Nanobody design against phosphoribosylglycinamide formyltransferase

The target is phosphoribosylglycinamide formyltransferase from Paenibacillus.

Target sequence: MKTEEGRVMLERVRTVCAEFPESAELVDGHGHTVYKVKSKSFIMMRDGIMHIKSTPENAEILLQDARFFRTPYIGQHGWISINHPEEWEMIADLLEEAYLLAAPKGLAKAWLQSKRG

Starting nanobody, numbered sequentially along the chain: QVQLVESGGALVQPGGSLRLSCAASGFDLRKVRMRWYRQAPGKEREWVAGILFITGLPSYEDSVEGRFTISRDDARNTVYLQMNSLKPEDTAVYYCAARPLFQLPKGDDYWGQGTQVTVSS

Co-folded model of the target and the binder:
Amino acid sequence: MKTEEGRVMLERVRTVCAEFPESAELVDGHGHTVYKVKSKSFIMMRDGIMHIKSTPENAEILLQDARFFRTPYIGQHGWISINHPEEWEMIADLLEEAYLLAAPKGLAKAWLQSKRG
Amino acid sequence: QVQLVESGGALVQPGGSLRLSCAASGFDLRKVRMRWYRQAPGKEREWVAGILFITGLPSYEDSVEGRFTISRDDARNTVYLQMNSLKPEDTAVYYCAARPLFQLPKGDDYWGQGTQVTVSS
């Protein structure tokens, strides 16, 4: 993470992801800061841009909002991107669902039941 | 204008079943988290069930899990609560609520007016 906006964004993501069991932060071989659960990525970040795991159907719905754009090169199966995200209640909801998409079903069910909603 | 309208509440015997509907207008259910709450007389409103908008994963309060099923029909812009094996303690006014992903005015949940469910012999 090279920019001040990127560092601020990363701190916000760390706060949200602290609640996700078995999630881990790492830096990949291309300089992205990545969140994984088990071996599956659900967030990728670089230079104030966030890439969030979704589904192809929901990515099309999110693209109706001008704040989102299709993830280049890695958006092969429903990833969505946002530049300098600001509405962190919305972002936290998207990150939670990204985690649930990546997590094993048992972990996802247990987490969701513990959150009540 | 955003509106949620619950229907399907009725008087039913213990062990019976009901299906509640929450028809939404003014927004797209695929962009919101939908929840059911209930409020019994003299008690605080309590969360009953929710359904996420991307994953579609449901969640339930412990006392209704296994008996109630939340679902949605995107084509009808409607969320359902199928209630089986009803008990007198399920008697309450049931409300649906929407937490929009994209800001609606003030960013708060929207609520329906409620539908009465009464379970008695």

Every structure and every statement about binding here comes from computation, not from experiment.

1. Binder R30, in CDR1, rests against target I61. What does R30Y do? Prediction: A large loss of binding relative to the starting design. Tyrosine still lies against I61, so the contacts do not explain the loss.

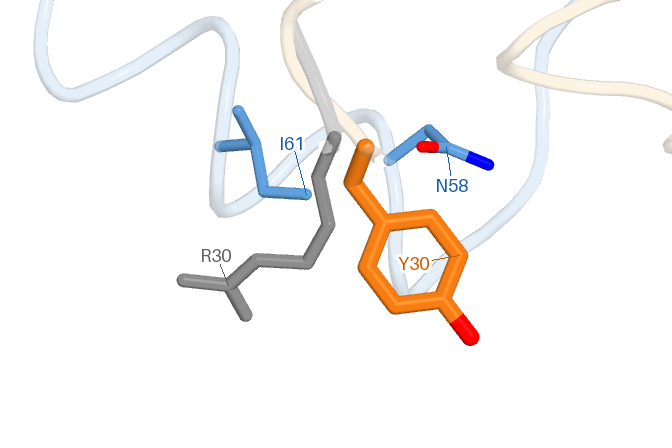
R30Y near target N58 and I61, with the old side chain gray, the new one orange and target residues blue. These views use one predicted model apiece and draw its polar contacts as dashes; only those that persist from model to model count as bonds in the text.

2. Binder R33, in CDR1, forms salt bridges with target D93, E96 and E97, while L52, in CDR2, touches target E97 and L112. How does R33H+L52V fare? Prediction: The pair is expected to weaken binding greatly. The variant cannot be placed reliably on the target. Removing a positive charge from an acidic patch is a plausible cause, though valine may share the blame.

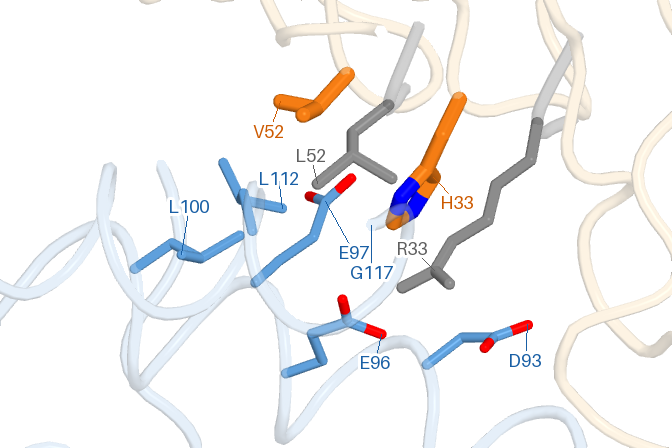
R33H+L52V with target D93, E96, E97 and L112.

3. Binder S59, in CDR2, only grazes target L112, Q113 and G117. What follows from S59R? Prediction: A large loss, so the starting design remains the running best. No dependable binding arrangement emerges, and the idea that arginine crowds this spot is only a guess.

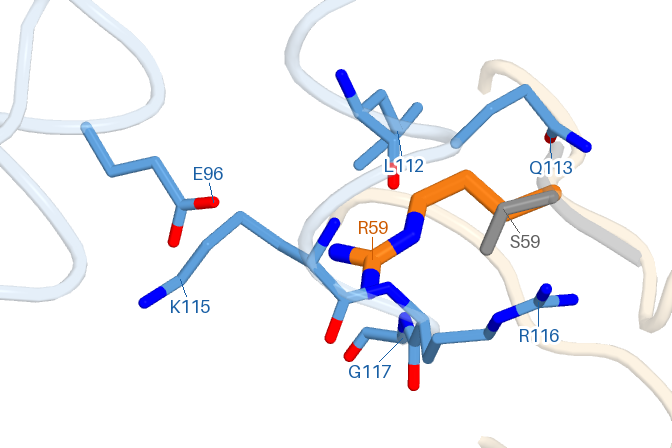
S59R laid onto the earlier design's pose, with target L112, Q113, R116 and G117.

4. Binder L52 lies against target E97 and L112. What happens with L52R alone? Prediction: It is expected to strengthen binding, and the variant becomes the running best. R52 forms salt bridges with target E96 and E97, lies along L100 and L112, and hydrogen-bonds to the G117 backbone. Arginine probably suits this mixed surface because its hydrocarbon stem covers the leucines while its charged tip meets the acids. Elsewhere, binder R35 gains a hydrogen bond to the target R116 backbone, and binder R33 lets go of target D93.

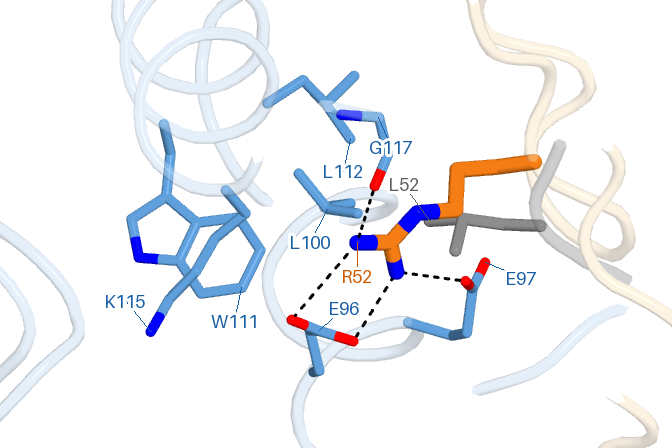
L52R among target E96, E97, L100, L112 and G117.

5. Binder F102, in CDR3, sits on target L62 and M90. How does F102M compare? Prediction: Neutral, and the substitution is not kept. Methionine reaches the same residues, suggesting that this patch needs a hydrophobic partner but not necessarily a ring.

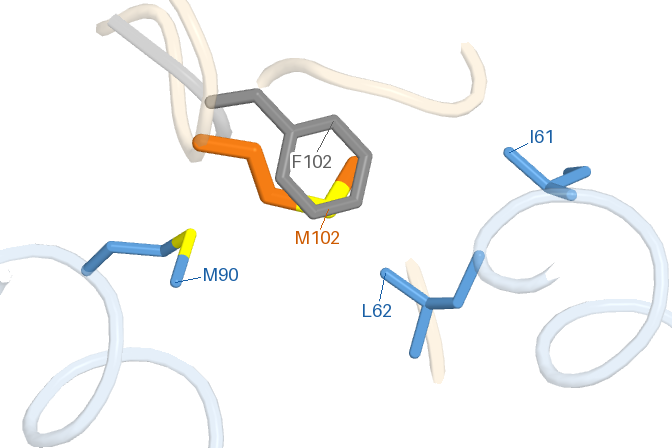
F102M beside target I61, L62 and M90.

6. Binder L57, in CDR2, touches target L112. What comes of L57W? Prediction: A loss, so leucine stays. Tryptophan keeps L112 and also reaches target K105 and A108, but binder E65 loses its hydrogen bond to target Q113. The bulky ring may shift the binder in a way that costs more than the added contact returns.

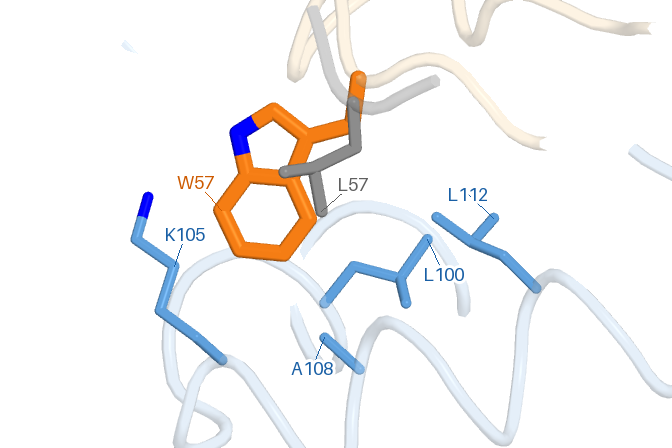
L57W with target K105, A108 and L112.

7. Binder I54, in CDR2, nestles against target N58, E97 and L101. What is the effect of I54S? Prediction: It is expected to be deleterious and is dropped. Serine hydrogen-bonds to target E97 but gives up isoleucine's packing, and the bond from binder E65 to target Q113 disappears. A polar group, which must shed water to bind, may be a poor trade for nonpolar contact here.

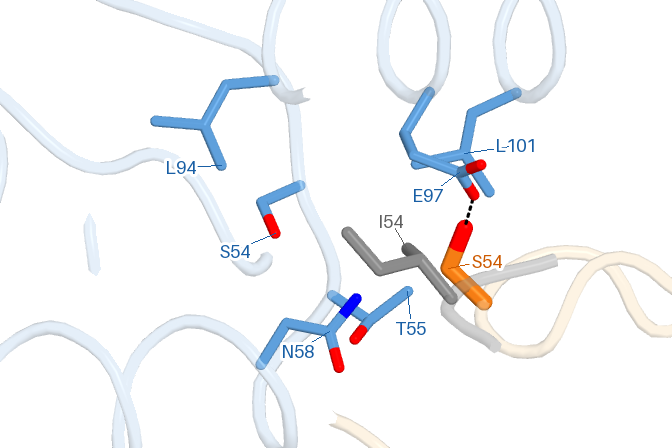
I54S with target N58, E97 and L101.

8. Binder R99, in CDR3, makes a salt bridge with target D93. Where does R99K lead? Prediction: Essentially no change, and arginine is retained. Lysine preserves the bridge, so positive charge may matter more than side-chain shape. Hydrogen bonds from binder Y60 and E65 to target Q113 vanish without evident cost.

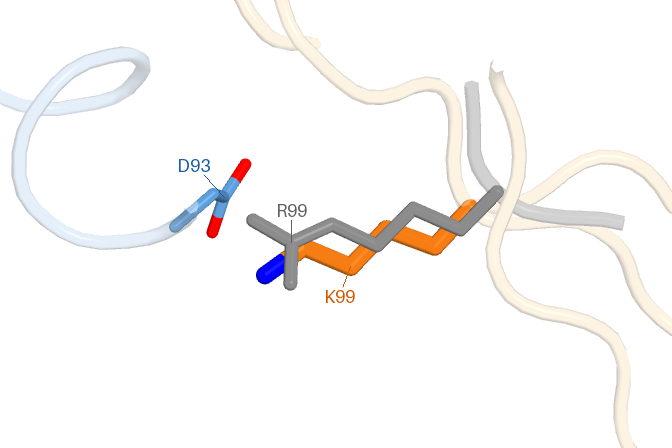
R99K opposite target D93.

9. With binder I54 against target N58, E97 and L101, and binder R99 paired with target D93, what does I54N+R99Y do? Prediction: A loss, and neither substitution is kept. N54 touches target N58 and hydrogen-bonds to E97 but leaves target L101. Y99 meets target D93 through packing and a hydrogen bond in place of the salt bridge. Reduced nonpolar contact, lost charge pairing or both could be responsible.

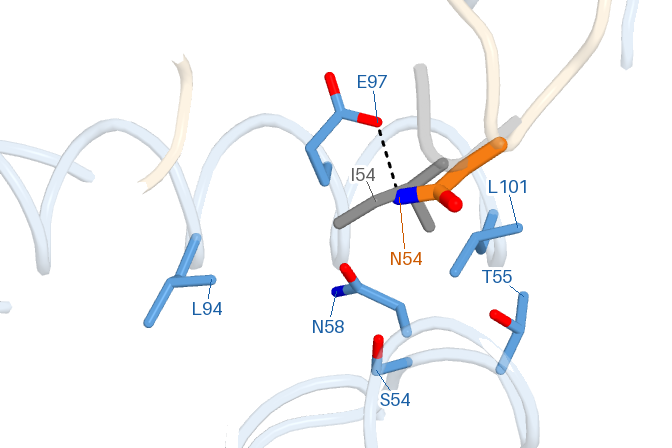
I54N with target N58, E97 and L101.

10. Consider binder F102 again, on target L62 and M90. What about F102L? Prediction: Binding is expected to stay about the same, and phenylalanine remains. Like methionine, leucine maintains these contacts, which supports the view that several sizeable hydrophobic side chains can serve here.

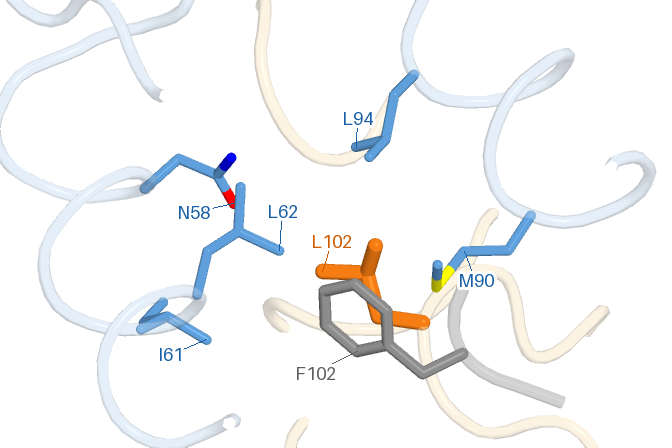
F102L beside target L62, M90 and L94.

11. Binder K31, in CDR1, touches target I61, and binder I54 touches target N58, E97 and L101. How does K31L+I54A fare? Prediction: A large gain, and both substitutions join L52R in the running best. L31 spreads across target N58, I61 and L62. A54 stays against target E97 and L101 and hydrogen-bonds to E97 through its own backbone. Leucine plausibly matches the hydrophobic patch better than lysine, while alanine may let CDR2 settle closer, but their contributions cannot be separated.

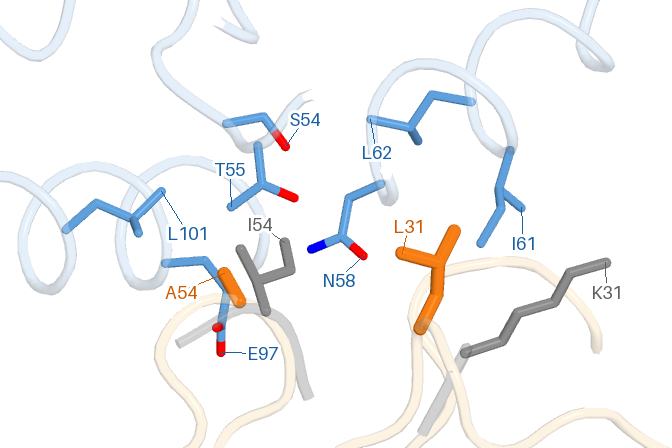
K31L+I54A with target N58, I61, L62, E97 and L101.

12. Binder R52 bridges target E96 and E97 and contacts L100, L112 and G117, whereas binder P105, in CDR3, has no lasting partner on the target. What results from R52Y+P105N? Prediction: The pair is expected to weaken binding sharply and is discarded. Y52 still covers the leucines and hydrogen-bonds to E96, but the salt bridges and the G117 bond are gone. Lost charge is a likely cause, although N105, also without a steady target contact, could alter its loop.

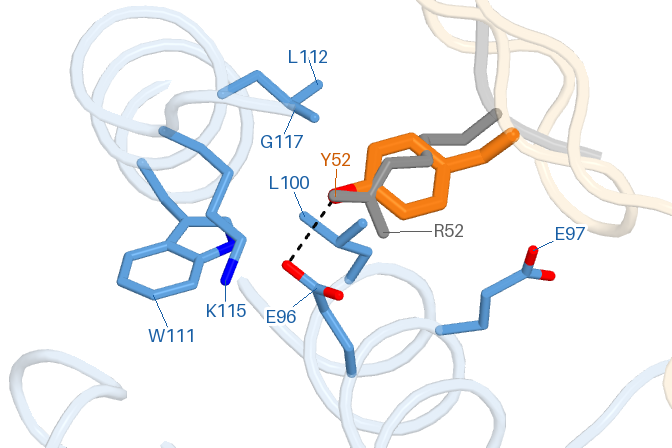
R52Y among target E96, E97, L100, L112 and G117.

13. Binder F53, in CDR2, leans on target E97, and its neighbor A54 meets target E97 and L101. What happens with F53K+A54H? Prediction: A large loss, leaving the running best unchanged. Both new residues hydrogen-bond to target N58, and H54 also bonds to E97. However, binder R30 separates from target I61, and binder L31 from target N58 and L62. The new polar contacts may come at the expense of CDR1 packing.

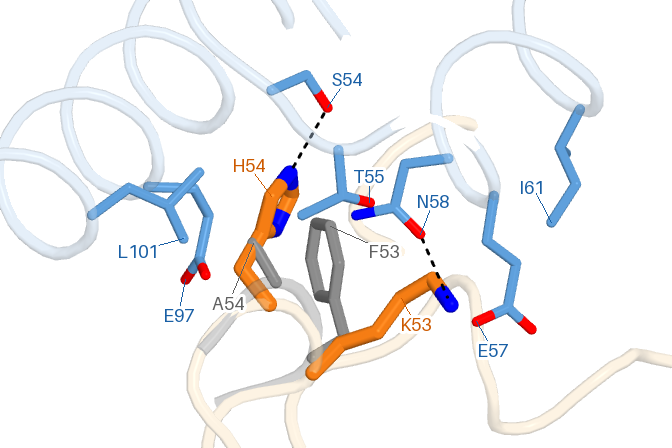
F53K+A54H with target N58, I61, E97 and L101.

14. Binder R52 pairs with target E96 and E97, and binder T55, in CDR2, rests on target L100 and L101. How does R52H+T55V compare? Prediction: Strongly deleterious, so neither is carried forward. V55 keeps threonine's contacts, while H52 merely lies against target E97 and L100. Histidine is shorter than arginine and mostly uncharged, so the missing salt bridges are a likely explanation, though valine is not tested alone.

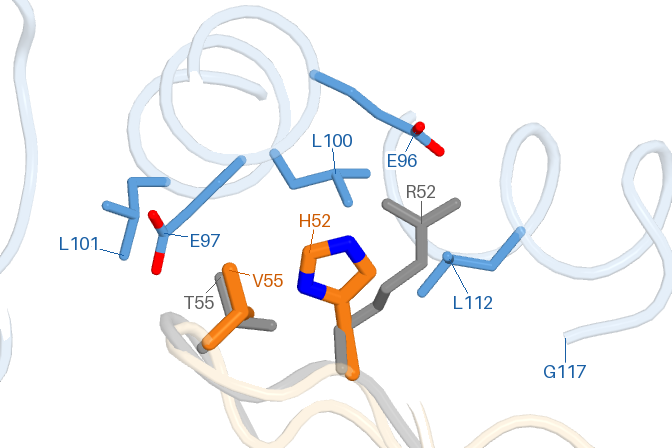
R52H+T55V with target E96, E97, L100 and L101.

15. Binder F102 now touches target L62, D65 and M90, and binder R52 still engages target E96 and E97. What does R52Y+F102L bring? Prediction: A large loss, and the pair is set aside. Y52 offers target E96 a hydrogen bond but no salt bridge, and L102 keeps target L62 and D65 but loses M90. Since F102L is predicted to be neutral in step 10, albeit in an earlier design, suspicion falls mainly on replacing arginine.

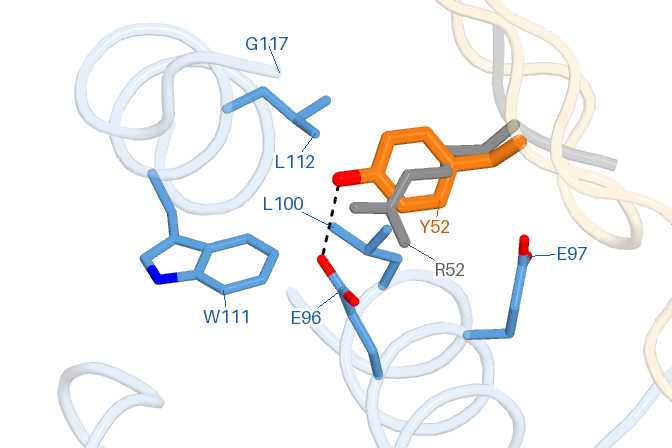
R52Y beside target E96, E97, L100 and L112.

16. Binder F53 contacts target E97, and binder S59 now rests on target L112. What follows from F53L+S59N? Prediction: Binding is expected to weaken greatly, and the running best stands. Both contacts persist, and N59 adds hydrogen bonds to the backbone of target L112 and K115. Binder framework residues W47 and D62 lose hold of target Q113, which hints at a shift but does not clearly explain so large a loss.

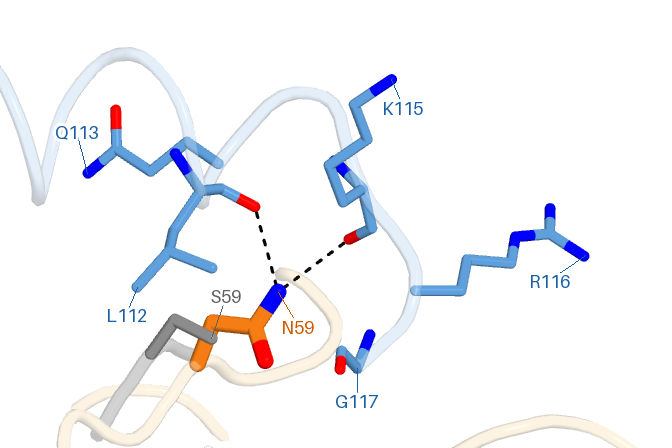
S59N with target L112, Q113 and K115.

17. Binder R35, in CDR1, bonds to the target R116 backbone and touches G117, while binder A54 sits against target E97 and L101. Where does R35W+A54Y lead? Prediction: A large loss, and neither is adopted. W35 scarcely reaches the target's tail. Y54 contacts target S54, N58 and E97, with its backbone bond moving from E97 to N58, and binder L31 loses target L62. A loosened tail contact and crowding at binder position 54 are both plausible causes.

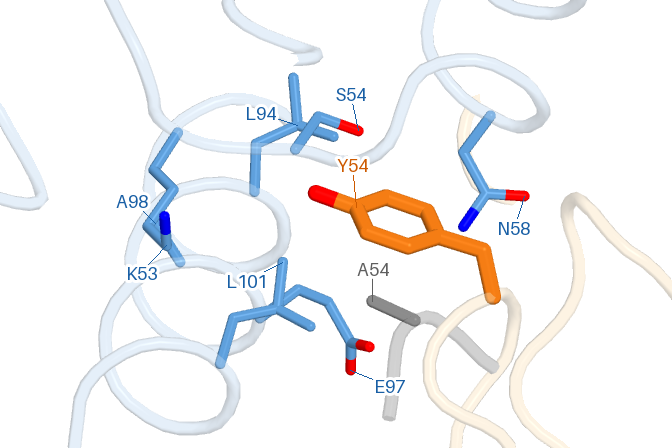
A54Y among target S54, N58, E97 and L101.

18. In the running best, binder R33 only brushes target E96. What is the effect of R33N? Prediction: It is expected to weaken binding, so arginine stays. N33 gains a hydrogen bond to target E97, while binder W47 loses contact with target Q113. Arginine's charge may help near this acidic patch even without a close salt bridge.

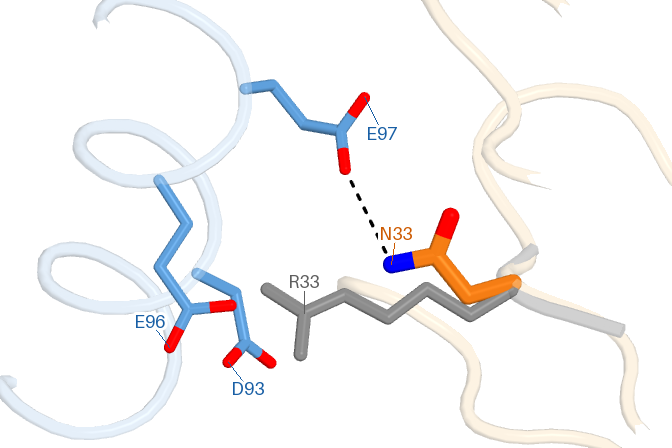
R33N near target D93, E96 and E97.

The best design overall comes from step 11. It carries K31L+L52R+I54A and is predicted to bind far more strongly than the start, with a confidently modelled interface.

Final sequence: QVQLVESGGALVQPGGSLRLSCAASGFDLRLVRMRWYRQAPGKEREWVAGIRFATGLPSYEDSVEGRFTISRDDARNTVYLQMNSLKPEDTAVYYCAARPLFQLPKGDDYWGQGTQVTVSS

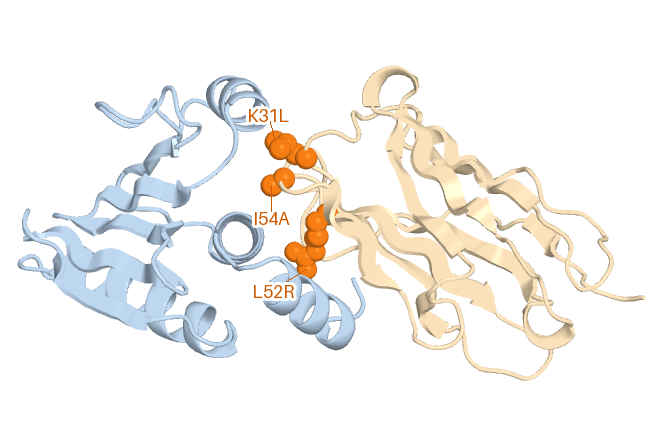
The whole final complex, with the target pale blue, the binder pale orange and the K31L, L52R and I54A side chains as orange spheres.

What does this target want from a binder? The predictions favor positive charge facing the acidic helix that bears target D93, E96 and E97. Arginine at binder position 52 is the clearest case, since it pairs with the glutamates while covering nearby leucines. Arginine or lysine serves at position 99, and R33 is worth retaining despite its faint contact.

Around those charges, the predictions favor nonpolar packing: binder L31 on target I61 and L62, together with a small A54 against target E97 and L101, and a sizeable hydrophobic residue at binder position 102 on target L62 and M90. Binder R35, W47, Y60 and D62 hold the target's C-terminal end in the model.

The predictions argue against uncharged replacements for binder R52, polar or aromatic residues at 54, tyrosine at 30, tryptophan at 57 and arginine at 59, although some of that evidence comes from paired substitutions. They also discourage trading packing or charge for an extra hydrogen bond, an exchange that repeatedly accompanies a predicted loss.